# Minibinder substitutions against a peptidase C51 domain-containing protein

The target is a peptidase C51 domain-containing protein from Patellogastropoda.

Target sequence: MGWGKKLKIQFSGEDGWGSAISQNMSQLYTMLQKKPVTGDMIASIAESYIGSEDWSIASSSGPGPGTYKAHLFIEDVIDQAGGSVPKKWLGIGGPISIEEWANPESPFLVDDENWKRVTKPKEGDVVTDGKHIGFITGYRTTTHPGKKKIKQDNWGFKPGQSIDKFIIWRYVN

Starting binder sequence: MEEELRKLFKKLFYAMAEKDGVSPEEAKEDVDELSNEMVGMLMELVKEGKLTEKGAETFARYFLVKNLKALKQ

This is the structural model for those sequences.
């Protein structure tokens, strides 16, 4: 028996792989459309982008090469999870920049019903040290745009960095 | 979009092959087949209006991360 067939049986418990998977996908999507946006979903989407260069300074995506795009990663992950980030000028000015996320008094965030400042990190939280921004995706672990690619670091945005003094925002729907 | 979905599923299935001690060369044909089947099922749901294109990508990314984490346990 080939590896692929063994995997299908292992995954589905039977040879009914195609029909069972299709029904489960439709049910899961329906559940995702009706549920509040969860930190688990946000964290999972962020982690799925590890290695992507789409938000690098060199990337032609969005505003193009030579532009800082870390706040666009925040927007893109939250949008894909079904939420929204605060926007400037009723949406015309784009998503708020790191300066607003790093400001615990930012009116864009304080006045937004979807976002709450928190002191204890959980998966899916937006976290910033004022120069970097990303998502909490594990114990003392962030997933964030690095210089060249989305990467995951322990204890903040650099190896050995502590997140204890970072500003943290949670999507509360 | 189909190509991005295929890349996500290939990533997962190559990780499963590695866990089972199957080299990438040995797994390639099965990985291609499994990935095409998963993409085909998602695209059929989109064509039937049961899933959006955004939803298909969200599912694939969630599915990838959850299964990759399960392989580590």
């Amino acid at each position: 028996m080939g590896w692929g067939k063994k995997l299908k049986i292992q995954f589905s418990g039977e040879d009914g792989w195609g029909s069972a998977i299709s029904q489960n996908m439709s049910q899961l999507y329906t559940m995702l459309q009706k549920k509040p946006v969860t930190g688990d979903m946000i964290a999972s989407i962020a982690e799925s982008y590890i290695g992507s260069e789409d938000w690098s300074i060199a990337s032609s995506s969005g505003p193009g090469p030579g532009t800082y795009k870390a706040h666009l990663f925040i927007e893109d992950v939250i949008d894909q999870a079904g939420g929204s980030v605060p926007k400037k000028w009723l949406g015309i000015g784009g998503p708020i920049s790191i300066e607003e996320w790093a400001n615990p008094e930012s009116p864009f965030l304080v006045d937004d019903e979807n976002w709450k400042r928190v002191t204890k990190p959980k998966e899916g939280d937006v976290v910033t040290d004022g120069k970097h921004i990303g998502f909490i995706t594990g114990y003392r672990t962030t997933t964030h745009p690095g210089k060249k690619k989305i990467k995951q670091d322990n204890w903040g945005f650099k190896p050995g960095q502590s997140i204890d003094k970072f500003i943290i925002w949670r999507y509360v729907n | 979009m189909e190509e991005e979905l295929r890349k996500l599923f290939k990533k997962l299935f190559y990780a499963m092959a590695e866990k089972d001690g199957v080299s990438p060369e040995e797994a390639k044909e099965d990985v291609d087949e499994l990935s095409n089947e998963m993409v085909g099922m998602l695209m059929e749901l989109v064509k039937e209006g049961k899933l959006t294109e955004k939803g298909a990508e969200t599912f694939a990314r969630y599915f990838l991360v959850k299964n990759l984490k399960a392989l580590k346990q």

All structures and binding effects described here are computed, and none has been measured.

## D20W + E37W + G55M

In this binder, D20W + E37W + G55M leaves predicted binding about the same, so the starting design remains the baseline. On helix 1, tryptophan at position 20 gives up the aspartate's hydrogen bond to target W3 but lies against target W3, L7 and Q10. On helix 2, E37W removes a salt bridge to target K8. On helix 3, M55 reaches target L32, where glycine had no steady contact. The added packing may offset the lost polar bonds.

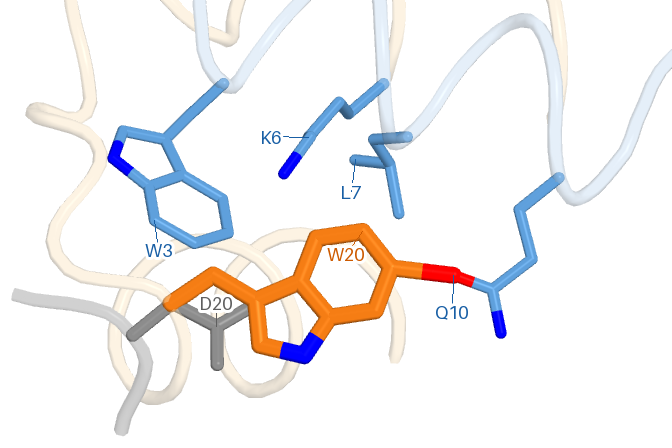
D20W beside target W3, K6, L7 and Q10, with the old side chain in gray, the new one in orange and target residues in blue. The close-ups each come from a single predicted structure, whose polar contacts are dashed; some don't hold up in repeat predictions, and the text doesn't count them.

## M16K + E44N + G55Q

With M16K + E44N + G55Q, the complex is predicted to form more readily, and this mutant becomes the baseline. Binder M16, on helix 1, rests on target L7 and F11. Lysine keeps that packing and adds a hydrogen bond to target Q10, a plausible benefit of a long nonpolar stem with a polar tip. Binder Q55 only grazes target L32 and Q33, and position 44 has no steady contact before or after. The substitutions arrive together, so none can take sole credit.

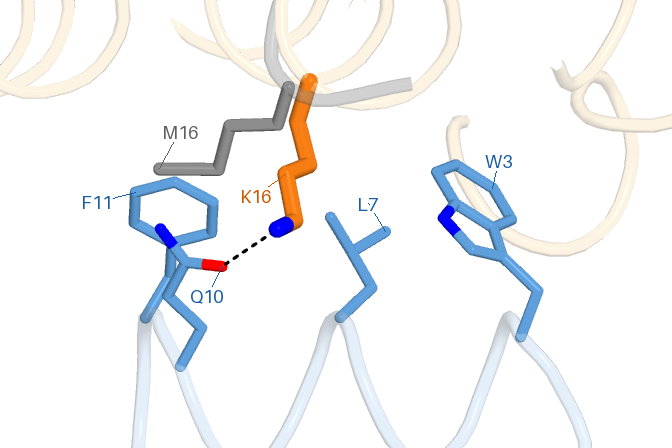
M16K with target W3, L7, Q10 and F11.

## S35A + E53D + T58G

The S35A + E53D + T58G mutant has much higher predicted affinity than the baseline and replaces it. Binder positions 35 and 53 make no steady target contact in either form. T58, on helix 3, packs against target M41 and hydrogen-bonds to the backbone of target Q80, whereas glycine only skims target M41, I45 and Q80.

Nearby, binder K54 gains a salt bridge to target D76 and binder R61 gains packing on target I45, although binder V65 leaves target E47. Removing the threonine side chain may let helix 3 seat more snugly, but this mutant does not isolate that effect.

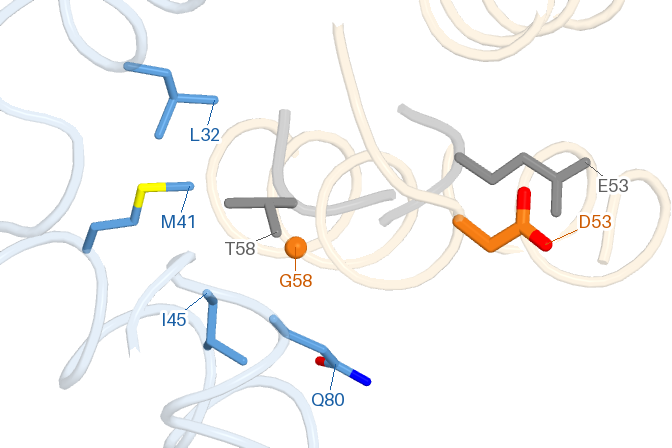
T58G and E53D with target L32, M41, I45 and Q80.

## K16H + Q55G + G58S

The sequence containing K16H + Q55G + G58S is predicted to bind far more loosely, and the baseline is kept. In the baseline model, binder K16 lies on target W3 and L7, while histidine lies on target L7 and F11. Q55G removes a contact with target G82. Serine at binder position 58 restores the hydrogen bond to the target Q80 backbone, yet the pose shifts and binder L45 and K50 leave target Y29. That bond evidently does not make up for the combined changes.

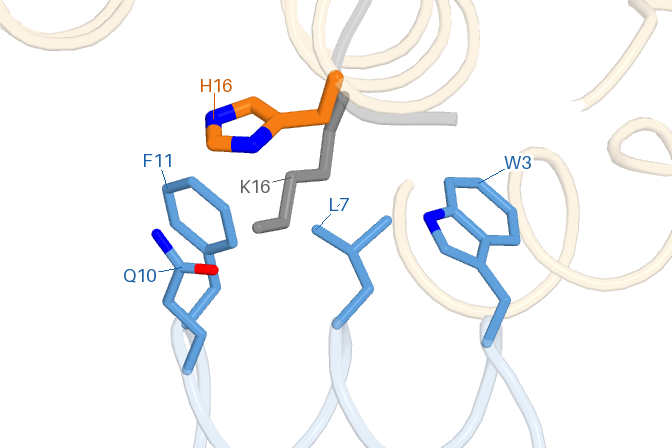
K16H with target W3, L7, Q10 and F11.

## A17I + L34V + E57L

For A17I + L34V + E57L, predicted affinity holds roughly steady, and the baseline stays. The pose shifts, with binder position 17 losing target W3, as do binder D20, V22 and A27. On helix 2, L34 packs on target L7 and K8, whereas V34 meets target W17 and I21. E57L keeps contact with target Q80 but cannot hydrogen-bond to target Y49. The binder seems able to trade its hold on target W3 for other hydrophobic contacts.

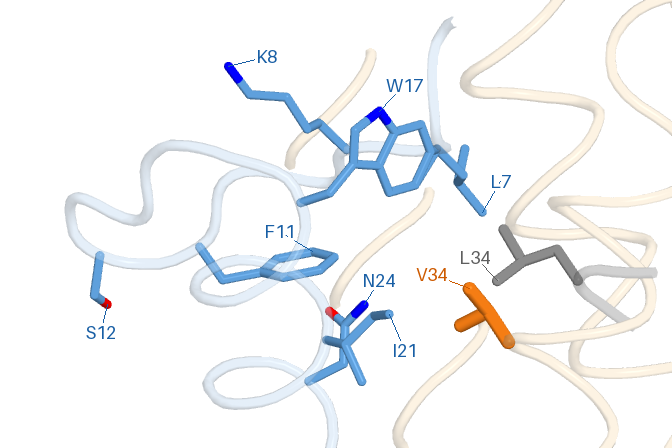
L34V with target L7, K8, F11, S12, W17, I21 and N24.

## V22A + L51A + F63M

V22A + L51A + F63M brings no clear change in predicted binding and is not carried forward. Both alanines sit in binder loops, where A22 still touches target W3 and A51 keeps only a faint contact with target L32. On helix 3, F63 merely brushes target F11 and L28, while the more flexible methionine settles on target N24. Binder Y62 also loses its hydrogen bond to target D40, so neither that bond nor bulky side chains at these loop positions appear essential.

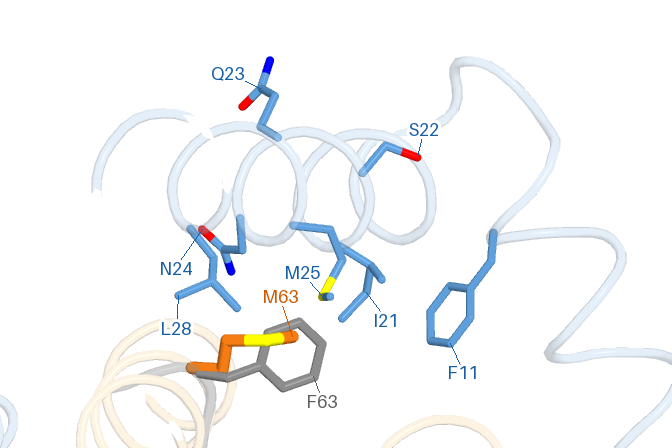
F63M with target F11, I21, S22, Q23, N24, M25 and L28.

## K54Y + R61T + K66V

In this binder, K54Y + R61T + K66V sharply reduces predicted binding, and the baseline stands. Each substitution removes a positive charge from helix 3. In the baseline, binder K54 and K66 form salt bridges with target D76 and D40, respectively. Binder R61 lies across target I45, S48 and Y49 and hydrogen-bonds to the last two. The mutant has no reliable placement on the target, so its contacts cannot show which loss matters most.

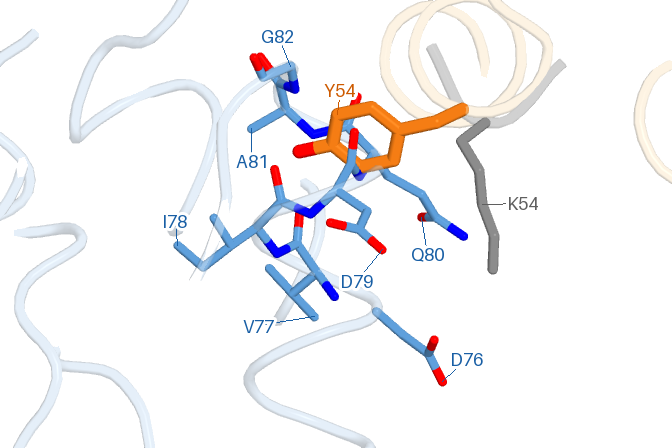
K54Y laid onto the baseline's pose, with target D76, V77, I78, D79, Q80, A81 and G82.

## R61M

If the binder undergoes R61M alone, its complex is expected to form far less readily, so the baseline keeps its arginine. Again the model finds no dependable binding position. Methionine offers a long nonpolar chain, but it lacks the guanidinium group that bonds to the side chains of target S48 and Y49 and to the S48 backbone. This network probably anchors helix 3, and its loss could be enough to explain the previous mutant.

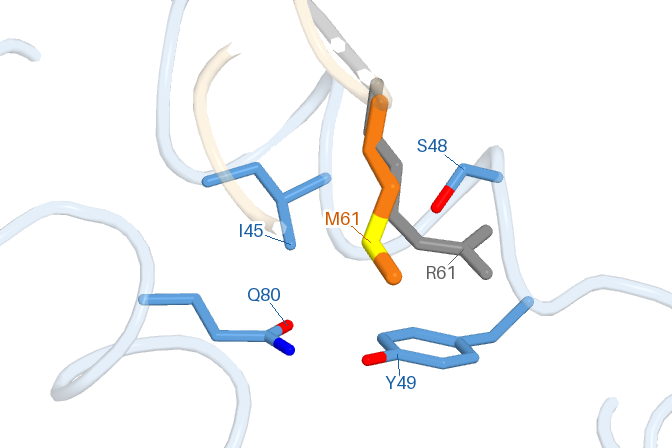
R61M with target I45, S48, Y49 and Q80.

## D30S + K54L + K66L

The D30S + K54L + K66L mutant roughly matches the baseline in predicted affinity and is not adopted. On helix 2, serine at position 30 keeps the aspartate's contact with target W3 but loses target G4. The leucines give up the salt bridges to target D76 and D40, with binder L54 resting on target Q80 and binder L66 on target L28. Unlike R61, these lysines appear replaceable, perhaps because nonpolar packing compensates.

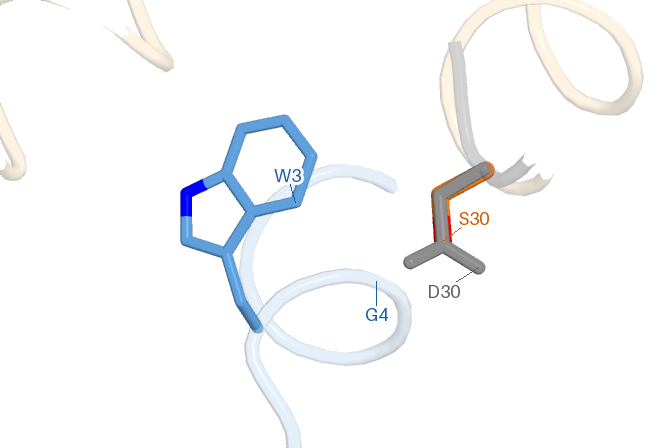
D30S with target W3 and G4.

## K66P

The sequence containing K66P is predicted to bind about as tightly as the baseline, which is retained. Proline loses the salt bridge to target D40 and only lightly contacts target S22, Q23 and S44. Meanwhile, binder N67 gains a hydrogen bond to the target S22 backbone, and binder F63 gains packing on target M25. Proline usually disrupts helices, but this site may be late enough in helix 3 to tolerate it.

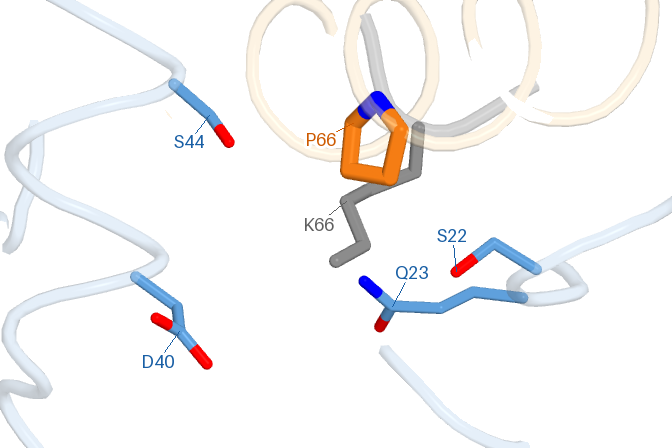
K66P with target S22, Q23, D40 and S44.

## G58L

For the G58L mutant, predicted affinity declines steeply, so glycine stays in the baseline. Leucine packs on target I45, which glycine only skims. However, binder K54 loses target D76, binder M38 loses target M25, and binder V65 returns to target E47, undoing contact changes that accompanied T58G. The likely explanation is that a side chain here props helix 3 out of its preferred seat. This also fits the earlier threonine and serine results.

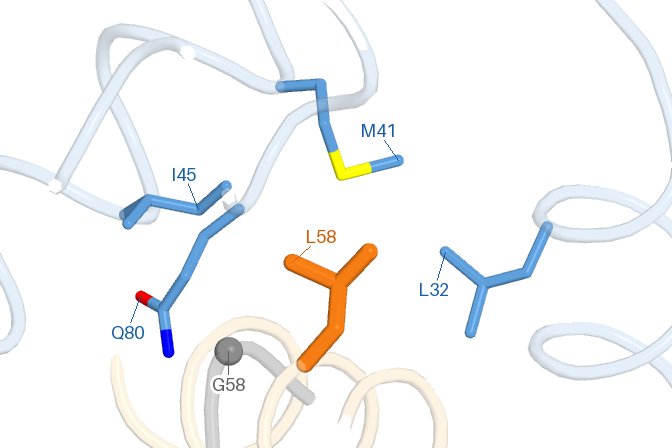
G58L with target L32, M41, I45 and Q80.

## F59D

F59D is a large regression in predicted binding, and the baseline is unchanged. Binder F59, on helix 3, packs against target L28 and L32, while aspartate makes only a glancing contact with target M41. The substitution removes a broad nonpolar surface and puts a charge by a hydrophobic patch, where shedding water is probably costly.

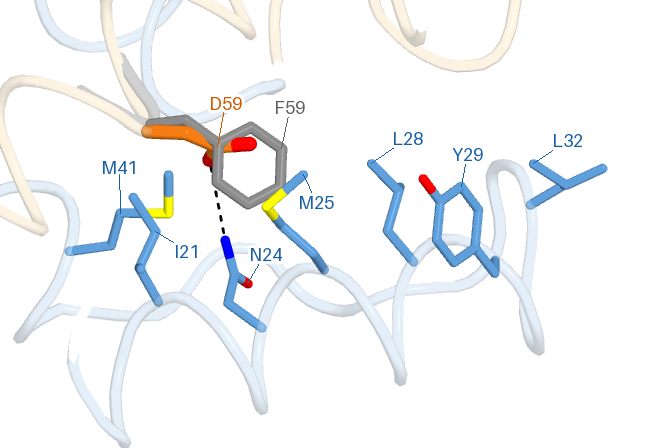
F59D with target I21, N24, M25, L28, Y29, L32 and M41.

## R6K

In this binder, R6K boosts predicted binding, and the mutant becomes the baseline. Neither arginine nor lysine at this helix 1 position contacts the target steadily. Elsewhere, binder M41 and L45 gain packing on target L28, and binder Q55 gains target M31. Binder M38 leaves target M25, and binder L45 and K50 leave target Y29. The contacts do not explain how this conservative substitution produces the gain.

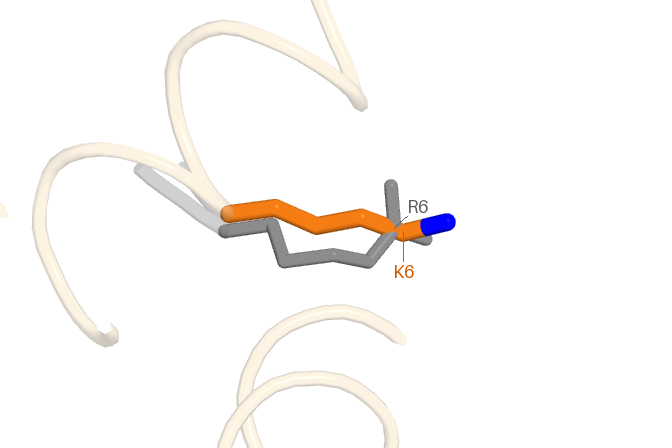
R6K, with no target residue close enough to be drawn.

## V22W + F59M + Y62T

With V22W + F59M + Y62T, the complex is predicted to form much less readily, and the baseline stays. Binder loop position 22 moves from target W3 to L7. In this baseline, binder F59 covers target M25 and L28, while methionine covers target L28 and L32. Binder Y62 spans target Q27, D40, M41 and S44 and hydrogen-bonds to D40, but threonine reaches only S44.

The pose shifts, and binder K16 loses target L7 and Q10. Losing both aromatic rings may weaken the packing of helix 3, though the bulky tryptophan could also contribute.

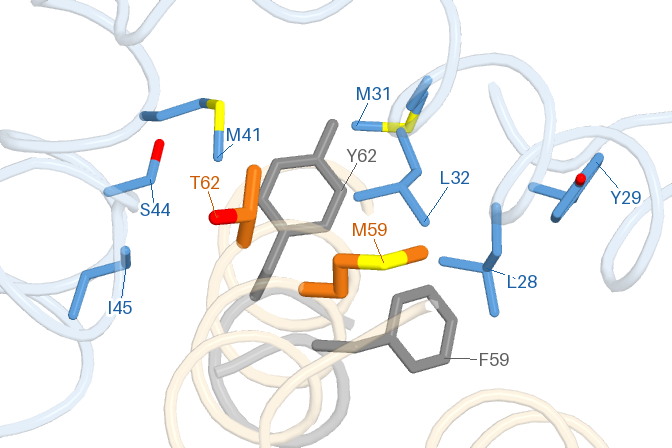
Y62T and F59M with target L28, Y29, M31, L32, M41, S44 and I45.

## D30E + L34V + G58R

The D30E + L34V + G58R mutant has far lower predicted affinity than the baseline and is not carried forward. Binder position 30 moves from target W3 and G4 to target K6, L7 and Q10, hydrogen-bonding to the L7 backbone. Binder V34 loses the leucine's packing on target L7 and K8 and just grazes target G4. Binder R58 contacts target M41 and A81 and bonds to the target Q80 backbone, but the pose shifts and binder A17 and D20 lose their contacts with target W3. L34V was tolerated in an earlier combination and G58L was not tolerated alone, so crowding at position 58 is a plausible but unproven cause.

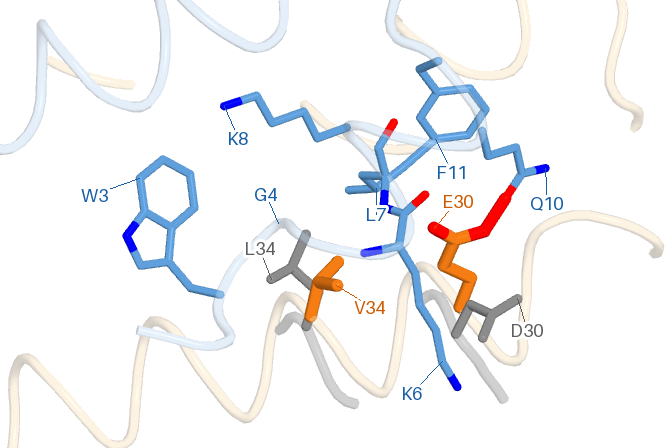
D30E and L34V with target W3, G4, K6, L7, K8, Q10 and F11.

## Final design

The best design carries R6K + M16K + S35A + E44N + E53D + G55Q + T58G. It is predicted to bind far better than the starting binder, with a confidently modelled interface.

Final binder sequence: MEEELKKLFKKLFYAKAEKDGVSPEEAKEDVDELANEMVGMLMNLVKEGKLTDKQAEGFARYFLVKNLKALKQ

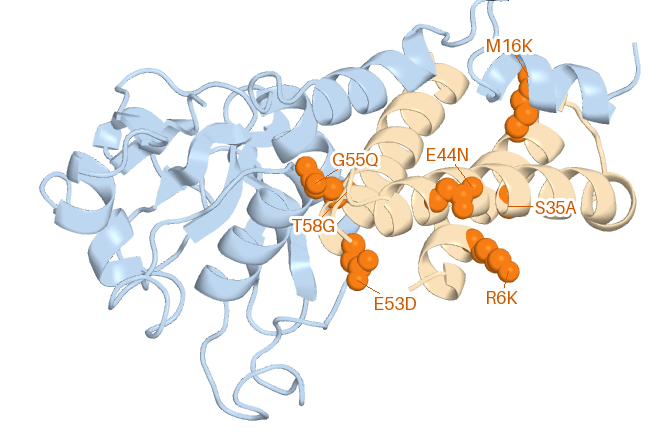
The whole final complex, with the target in pale blue, the binder in pale orange and side chains that differ from the start as orange spheres.

## What the target wants from a binder

The predictions depend most clearly on binder helix 3. They favor arginine at 61 to hydrogen-bond with target S48 and Y49, glycine at 58 opposite target M41, I45 and Q80, and a large hydrophobe such as phenylalanine at 59 over target M25 and L28. Tyrosine at 62, spanning target Q27, D40, M41 and S44, also seems worth keeping, although it is never changed alone.

Binder helices 1 and 2 supply mostly nonpolar packing, with F13, K16, A17 and L34 around target W3, L7 and F11, and M41, L42 and L45 on target L28. Lysine at 16 can also bond to target Q10. The salt bridges from binder positions 37, 54 and 66 appear dispensable in the mutants tried.

The predictions argue against removing R61, placing an acidic residue at 59, or adding a side chain at 58, even one that makes new contacts of its own.